# Changing a nanobody against an Endozoicomonas cupin

The surface this nanobody covers is a patch of beta strands and neighbouring loops on a cupin domain-containing protein from Endozoicomonas. The strands offer hydrophobic side chains, histidines and a lysine, while the loops are largely polar.

Target sequence: MDITLLKESHTNDINQVIEYPQNGSPLVSVFRVELAAGESSGWHMHNVPVIAYIQSGSFELQVQHEMSNHFQSGDSMFEPVGVPINVTNKGNEPGVAIVVKVGSTEQTATVYLS

Starting nanobody: QVQLVESGGGSAQPGGSLRLSCAVSGSIYNPLGMGWFRQAPGKQRELVARILASDGGTNYADSVKGRFTISRDNGWNTVYLQSNSLKPEDSAVYYCNVRSLVREGFGEEDYWGQGTQVTVSS

The predicted pose of the binder on its target:
């Protein structure tokens, strides 16, 4: 058995303090998200903590048009909450992320903005 | 527009059974799954059972495992909850839910029914 700690923080990738939902019952969801080469998620906003693991590909995270972070296969993302974000596959092949949303029954986890 | 209508609720004695049905009308863009939630007075809404669109996998609350069974028809038009060995603690309003992707961009929507009351006498 070989165990490696990939990422650990009290803040997400834009230094917001991570806060678990306090209202409603827990409702955790796991998504497999595939973006074609050059494809973007479109502008969206999370209302709950979201963790992504990049299984394959090269992704750019844009936050409110003010900053960009880059992630590659094997990286973990602690995504922003409460602000617009857009994720683009910057690679030449389909990219895949496993996305965990730590939600509740009283909040829509992700809303599309554009 | 999507509408969810629950039926099959009512009164039961302890150890009895009820079969809940949820009729789904309208077009759902890309269903991710269907489920049943319940809410007792003064409590938060909780997941009872979920069935996934991806592989038909099911998930149950621990309190109902072995007693409740979720199922659906092939067309995502109806979801069922077979509720056996009912207990007074199962008394609640039961809500049908469909989770779907939004038509454009990245996001999800939840559709809810208005609920059906299940009452198990003490």
């Amino acid at each position: 058995m070989d165990i490696t700690l990939l990422k650990e923080s009290h803040t997400n990738d834009i230094n917001q303090v991570i806060e678990y939902p306090q209202n409603g019952s827990p409702l955790v969801s796991v998504f497999r998200v595939e973006l074609a080469a050059g494809e973007s998620s479109g502008w969206h906003m999370h209302n709950v903590p979201v963790i992504a693991y990049i299984q394959s590909g090269s992704f750019e995270l844009q936050v409110q048009h003010e900053m960009s972070n880059h992630f590659q296969s094997g990286d973990s993302m602690f995504e922003p909450v409460g602000v617009p974000i857009n994720v683009t596959n910057k690679g030449n092949e389909p990219g895949v992320a496993i996305v965990v949303k730590v939600g509740s029954t009283e909040q829509t986890a992700t809303v599309y903005l554009s | 527009q999507v509408q969810l209508v629950e039926s099959g609720g009512g009164s039961a004695q302890p150890g009895g059974s009820l079969r809940l049905s949820c009729a789904v009308s309208g077009s759902i863009y890309n269903p991710l799954g269907m489920g049943w939630f319940r809410q007792a007075p003064g409590k938060q809404r909780e997941l009872v059972a979920r069935i996934l669109a991806s592989d038909g996998g099911t998930n149950y609350a621990d309190s109902v495992k072995g007693r409740f069974t979720i199922s659906r028809d092939n067309g995502w038009n109806t979801v069922y909850l077979q509720s056996n060995s009912l207990k007074p603690e199962d008394s609640a309003v039961y809500y049908c839910n469909v989770r779907s992707l939004v038509r454009e961009g990245f996001g999800e929507e939840d559709y809810w029914g208005q609920g059906t009351q299940v009452t198990v006498s003490s």

Numbering runs sequentially along each chain, not by an antibody scheme. However plausible they look, all structures and binding effects here are computed, not measured.

At the start, the binder's CDR3 loop places F106 against target V33, S41, H44, K101 and T110. Binder E108 forms a salt bridge with target K101, and binder R99 hydrogen-bonds to target S29. The framework meets target G24, S25 and T105. Each round alters the reference, meaning the best design so far, and is compared with it.

## Round 1: L52->A + T58->K

Q: What happens when the binder's CDR2 trades a leucine for alanine and a threonine for lysine?

A: The pair is predicted to strengthen binding greatly, and this design becomes the reference. Neither position touches the target steadily, before or after. Elsewhere, binder L47 now packs against target S25, binder R50 meets target L27, and binder R99 hydrogen-bonds to the backbone of target Q107. Binder Q44 and R45 lose their contacts with target G24, S25 and T105. The nanobody may settle differently, but neither change can be credited alone.

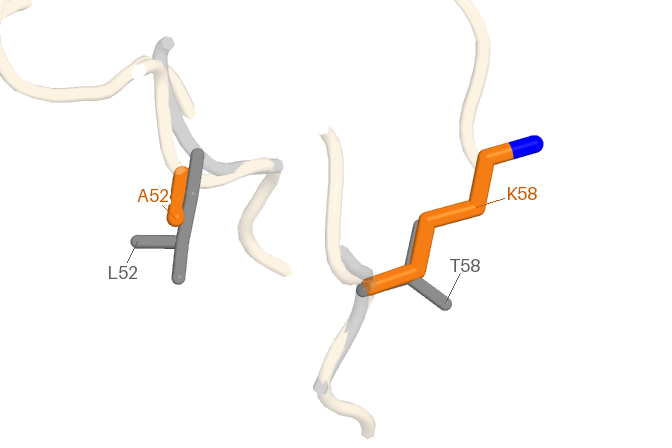
L52->A + T58->K, with the old binder laid onto the new pose and no target residue near enough to draw; close-ups show old side chains gray, new ones orange and target residues blue. In every panel, a dashed line is a polar contact in that particular model; some don't hold up in repeat predictions, and the text doesn't count them.

## Round 2: E108->Q

Q: How does an amide compare with an acid at this CDR3 position?

A: It is predicted to weaken binding sharply, and no reliable pose emerges. Binder E108 pairs with target K101 and hydrogen-bonds to the backbone of target A109 and T110. Glutamine has nearly the same shape but cannot form a salt bridge, which suggests the charge matters.

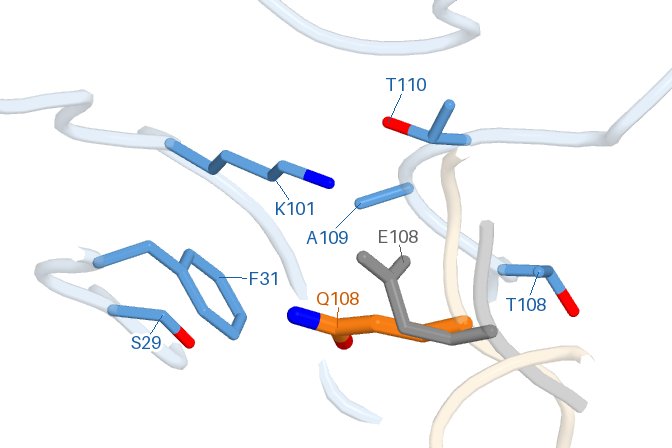
E108->Q laid onto the earlier pose, near target K101, A109 and T110.

## Round 3: F106->Q

Q: What follows when a polar side chain replaces CDR3's phenylalanine?

A: Much weaker binding is predicted, with no dependable placement of the nanobody. Binder F106 lies against target V33, H44, K101 and T110. Glutamine probably offers too little nonpolar surface for that hollow.

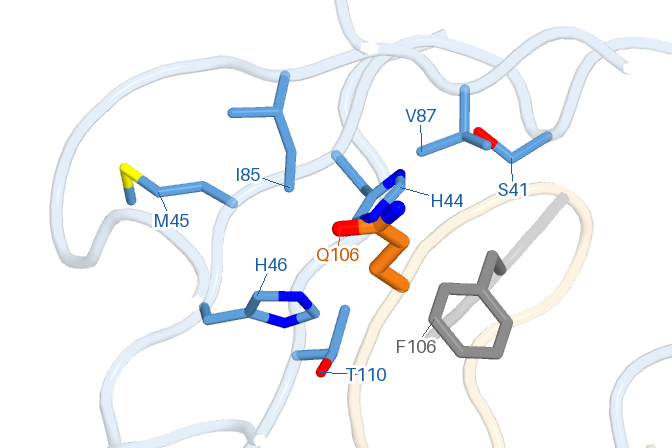
F106->Q laid onto the earlier pose, near target S41, H44, H46 and T110.

## Round 4: G105->F + F106->Q

Q: Suppose glutamine at 106 comes with a phenylalanine one position earlier in CDR3?

A: This is predicted to weaken binding severely. Binder G105 only brushes target S41 and Y112, and F105 finds no lasting contact. Binder Q106 merely grazes target H44 and T110, while binder L47 leaves target S25. The relocated ring evidently does not replace the original packing.

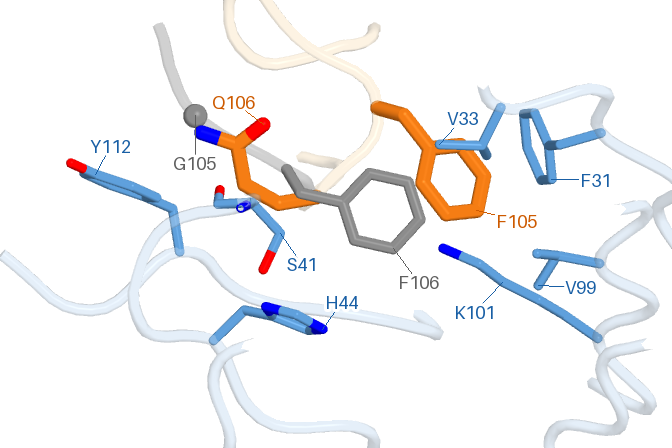
G105->F + F106->Q among target F31, V33, S41, H44, K101 and Y112.

## Round 5: G107->F

Q: What does a ring do in place of the glycine that follows binder F106?

A: The prediction is a large weakening of binding. Where binder G107 lightly touches target T110 and Y112, F107 packs against both and against target H44. However, binder E108 loses a hydrogen bond to the backbone of target T110. The loop may need glycine's small size or backbone freedom more than extra packing.

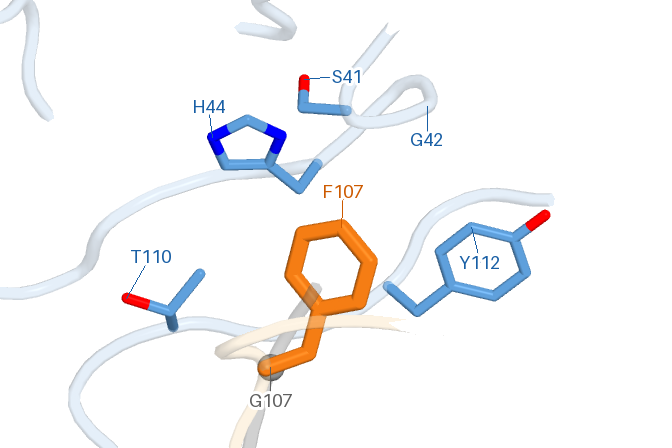
G107->F beside target H44, T110 and Y112.

## Round 6: D110->N

Q: What is the effect of neutralizing this aspartate late in CDR3?

A: It is predicted to strengthen binding, and N110 joins the reference. Both residues hydrogen-bond to target T108, a neutral partner that needs no countercharge. Binder R99 switches from the backbone of target Q107 to target S29, and the side chain of binder E108 loses its bonds to the backbone of target A109 and T110. Asparagine may cost less to shield from water, though the contacts alone do not explain the gain.

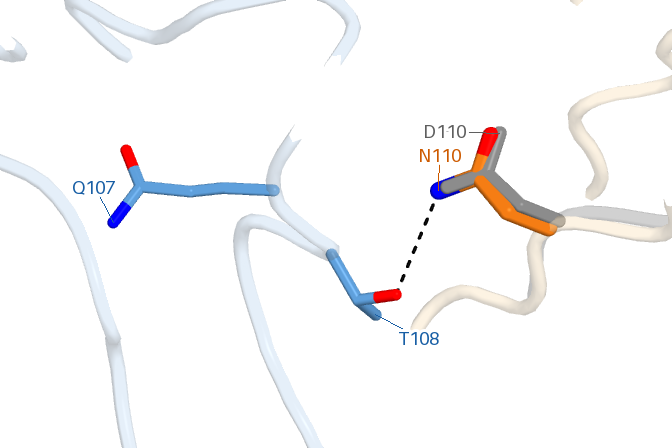
D110->N beside target Q107 and T108.

## Round 7: R50->L + E108->D

Q: How does the binder fare with leucine in CDR2 and a shorter acid in CDR3?

A: Together they are predicted to weaken binding substantially. Binder L50 hardly reaches target L27, against which R50 rests. Binder D108 keeps the salt bridge to target K101 and adds bonds to the backbone of target A109 and T110, but binder R99 lets go of target S29. Lost packing or the acid's shorter reach could be responsible.

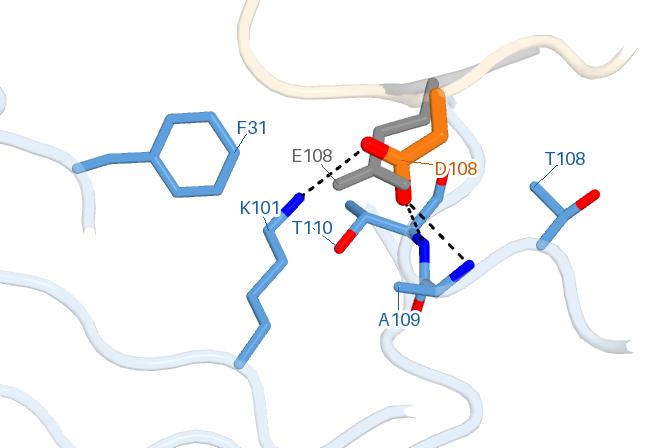
E108->D, one of this round's changes, near target K101, A109 and T110.

## Round 8: G105->R + E108->R

Q: What comes of placing two arginines in CDR3?

A: Binding is predicted to weaken drastically, and the complex has no trustworthy pose. Binder R108 would put a positive charge where glutamate pairs with target K101, so repulsion is plausible. Binder R105 also adds bulk where glycine skims target S41 and Y112, and the effects cannot be separated.

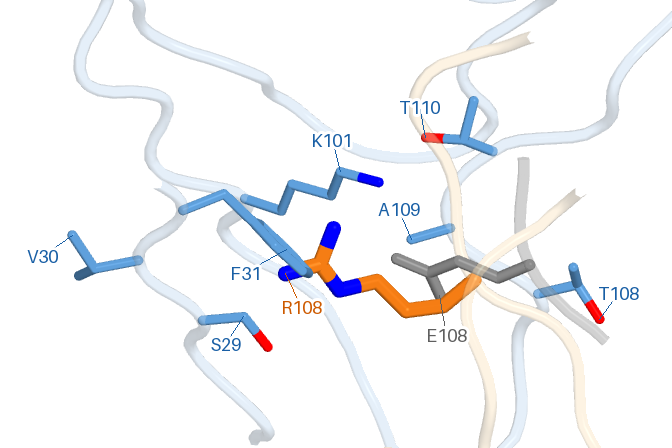
E108->R laid onto the earlier pose, near target F31, K101 and T110.

## Round 9: F106->I + N110->D

Q: What if CDR3 takes isoleucine at 106 and returns to aspartate at 110?

A: Predicted binding is essentially unchanged, so the reference stays. Binder F106 contacts target V33, H44, H46 and K101, whereas I106 leans on target S41 and H44. Binder D110 still bonds to target T108, and the hydrogen bonds of binder R99 and E108 revert to their pattern before round 6. In this pairing, a hydrophobic side chain without a ring seems tolerable.

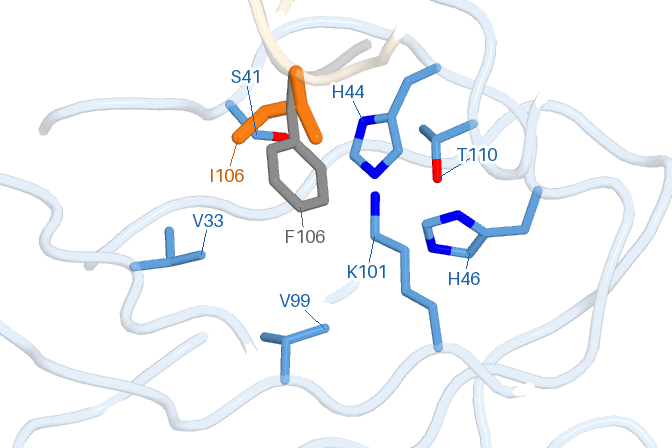
F106->I among target V33, S41, H44, H46 and K101.

## Round 10: F106->W + G107->S

Q: How does CDR3 respond when both of these neighbours grow?

A: A steep weakening of binding is predicted. Binder W106 packs against target S41 and H44 and bonds through its backbone to target K101, but leaves target V33 and H46. Binder S107 presses on target T110 and V111, and binder R99 loses target S29. Either larger residue might displace the loop, and round 5 gives reason to suspect the loss of glycine.

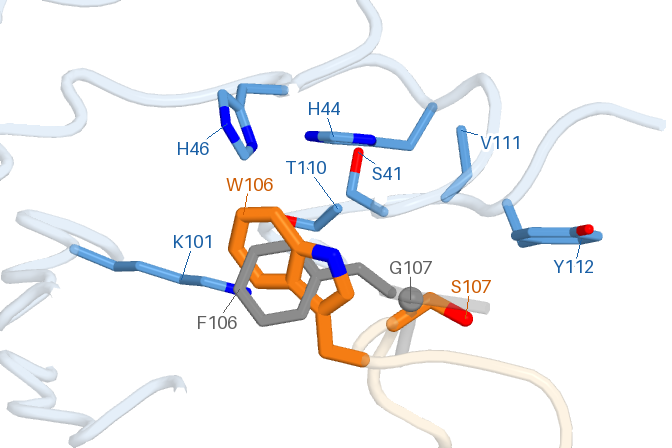
F106->W + G107->S near target S41, H44, K101, T110 and V111.

## Round 11: E104->G

Q: What happens when this CDR3 glutamate loses its side chain?

A: The change is predicted to weaken binding. Binder E104 only grazes target Y112, and G104 has no stable contact, although binder L101 gains packing on target F31 and the backbone of binder F106 bonds to target K101. The contacts do not account for the loss; glutamate may help through its charge or by shaping the loop.

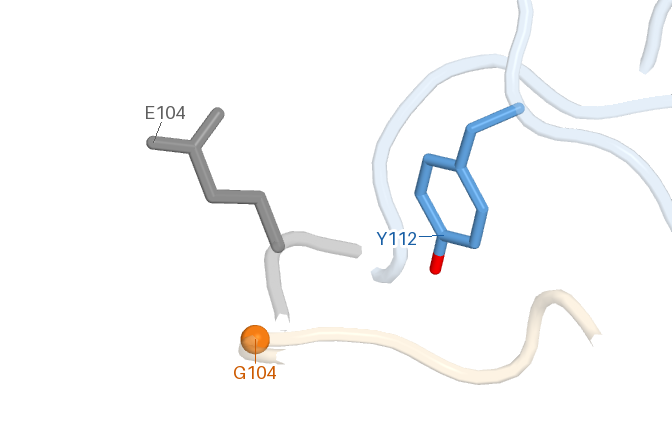
E104->G beside target Y112.

## Round 12: E104->Q + F106->W

Q: And if CDR3 has glutamine at 104 together with tryptophan at 106?

A: Weaker binding is the prediction. Binder Q104 packs against target Y112, while binder W106 leaves target H44 and spreads across target F31, V33, H46, V99, K101 and Y112. Broader contact thus need not be better. Losing the charge at 104 would fit round 11, but tryptophan's share is unknown.

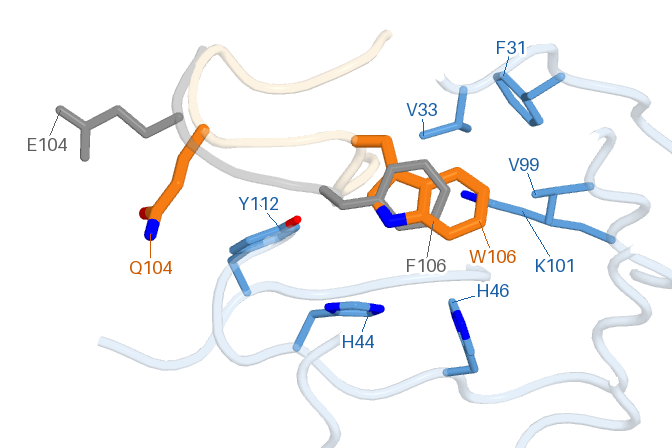
E104->Q + F106->W among target F31, V33, H46, V99, K101 and Y112.

## Round 13: G107->F

Q: How does phenylalanine at 107 behave now that the binder carries N110?

A: Once more it is predicted to weaken binding greatly. The ring packs against target H44, T110 and Y112, where glycine makes only light contact. This time binder E108 loses no bond, so the loop's shape is a likelier explanation than that particular interaction.

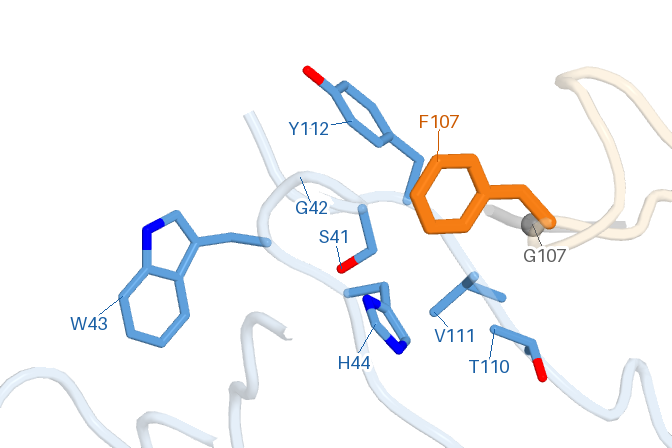
G107->F near target S41, H44, T110 and Y112.

## Round 14: R99->W

Q: What does tryptophan do in place of the arginine early in CDR3?

A: It is predicted to weaken binding by a wide margin. Binder W99 keeps arginine's packing against target L27 but not its hydrogen bond to target S29. A long, flexible side chain with a polar tip probably suits this mixed surface better than a rigid ring.

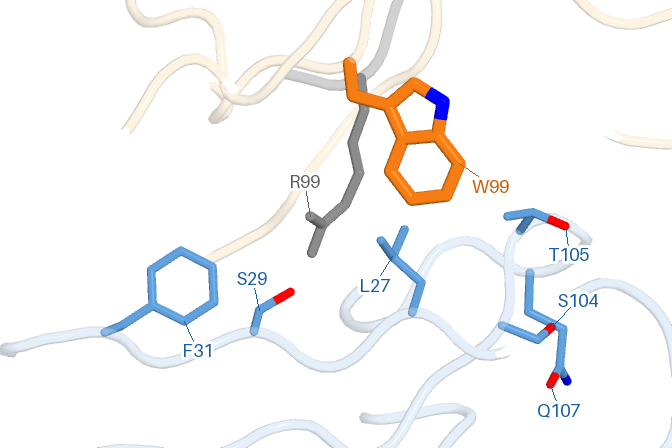
R99->W near target L27, S29 and F31.

## Round 15: L32->F

Q: How does an aromatic residue compare with leucine in CDR1?

A: Binding is predicted to be far weaker. Both binder residues rest against target F31, but with F32 present, binder R50 loses target L27, and binder F106 picks up contacts with target S41 and T110. The larger ring may push the nanobody into a less favorable position.

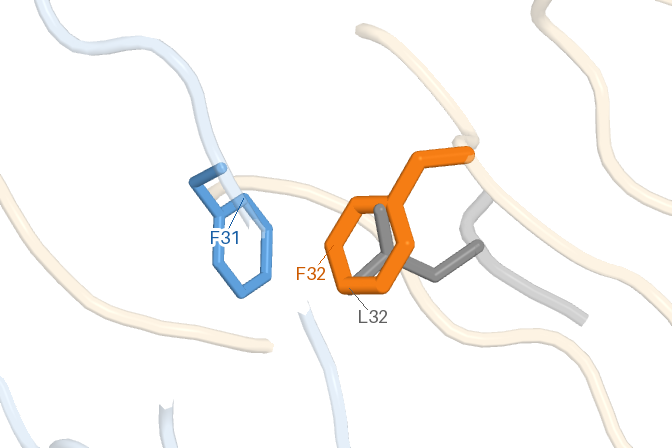
L32->F beside target F31.

## Round 16: F106->Y

Q: What follows from adding a hydroxyl to the ring at 106 in CDR3?

A: Tyrosine is predicted to strengthen binding and is carried into the reference. Binder Y106 gives up packing on target V33 and H46, keeps H44, adds T110 and hydrogen-bonds to K101. Binder E108 also regains its side-chain bonds to the backbone of target A109 and T110. A ring with a polar tip plausibly matches a hollow lined by histidine and lysine.

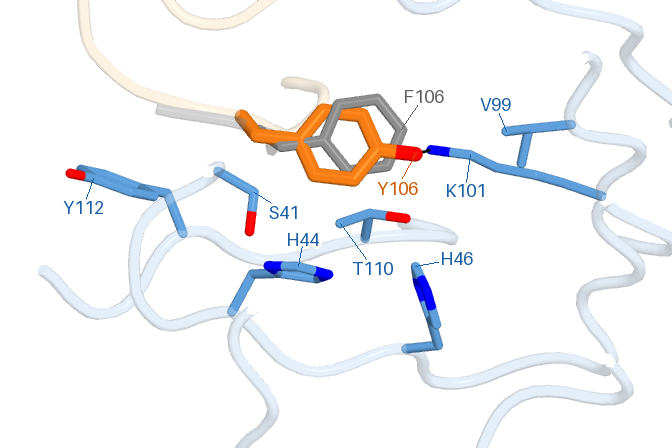
F106->Y among target H44, H46, K101 and T110.

## Round 17: L101->E

Q: What happens when this CDR3 leucine becomes an acid?

A: No appreciable shift in binding is predicted, and the reference keeps leucine. Binder L101 only skims target F31, and E101 makes no persistent contact, so the position appears peripheral. Binder N110 loses its bond to target T108 without an evident net cost.

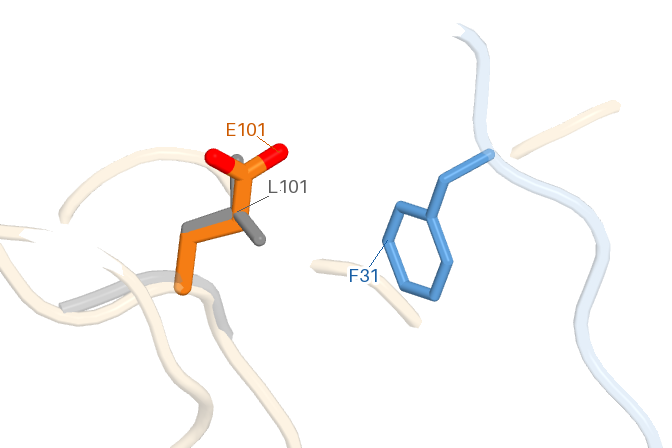
L101->E beside target F31.

## Round 18: Y106->D

Q: How does aspartate do in place of the CDR3 tyrosine?

A: It is predicted to weaken binding heavily, leaving no convincing pose. Binder Y106 packs against target H44 and T110 while bonding to target K101. Aspartate could complement the lysine's charge, but it probably lacks the nonpolar bulk this hollow needs.

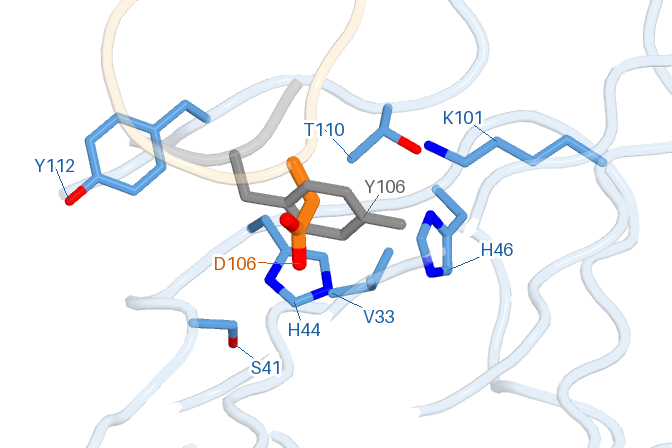
Y106->D laid onto the earlier pose, near target H44, K101 and T110.

## The resulting design

The best design comes from round 16 and carries L52->A + T58->K + F106->Y + D110->N. It has a confidently modelled interface and is predicted to bind much more strongly than the starting nanobody.

Final sequence: QVQLVESGGGSAQPGGSLRLSCAVSGSIYNPLGMGWFRQAPGKQRELVARIAASDGGKNYADSVKGRFTISRDNGWNTVYLQSNSLKPEDSAVYYCNVRSLVREGYGEENYWGQGTQVTVSS

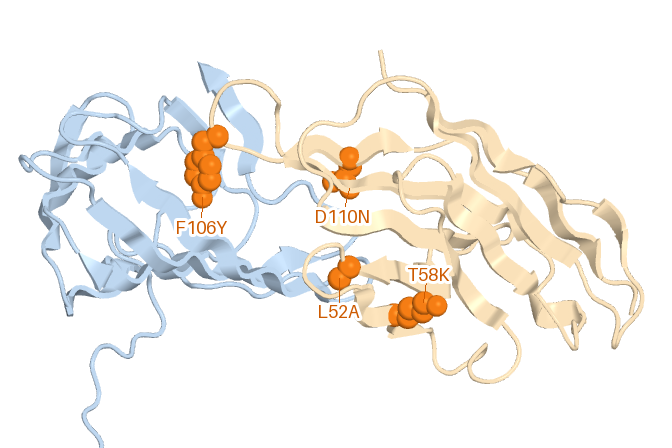
The whole final complex, with the target pale blue, the binder pale orange and side chains that differ from the start as orange spheres.

## What this target wants from a binder

The predictions favor a CDR3 gathered around target K101, H44 and T110. Binder position 106 calls for a sizeable, mostly nonpolar side chain, with tyrosine doing best. Glycine is preferred at 107, and glutamate at 108 pairs with target K101 and grips the backbone of target A109 and T110. Asparagine is favored over aspartate at binder 110, facing target T108, and glutamate is worth keeping at binder 104.

Around this core, the modelled interface has binder L32 on target F31 and binder R50 and R99 on target L27. In the framework, F37 and L47 meet target T105 and S25, and R45 forms a salt bridge with target E106. Binder A52 and K58 are favored as a pair despite making no steady contact.

The predictions argue against glutamine or aspartate at binder 106, removing the negative charge at 108, and large rings at 32, 99 or 107, even where a ring adds contacts.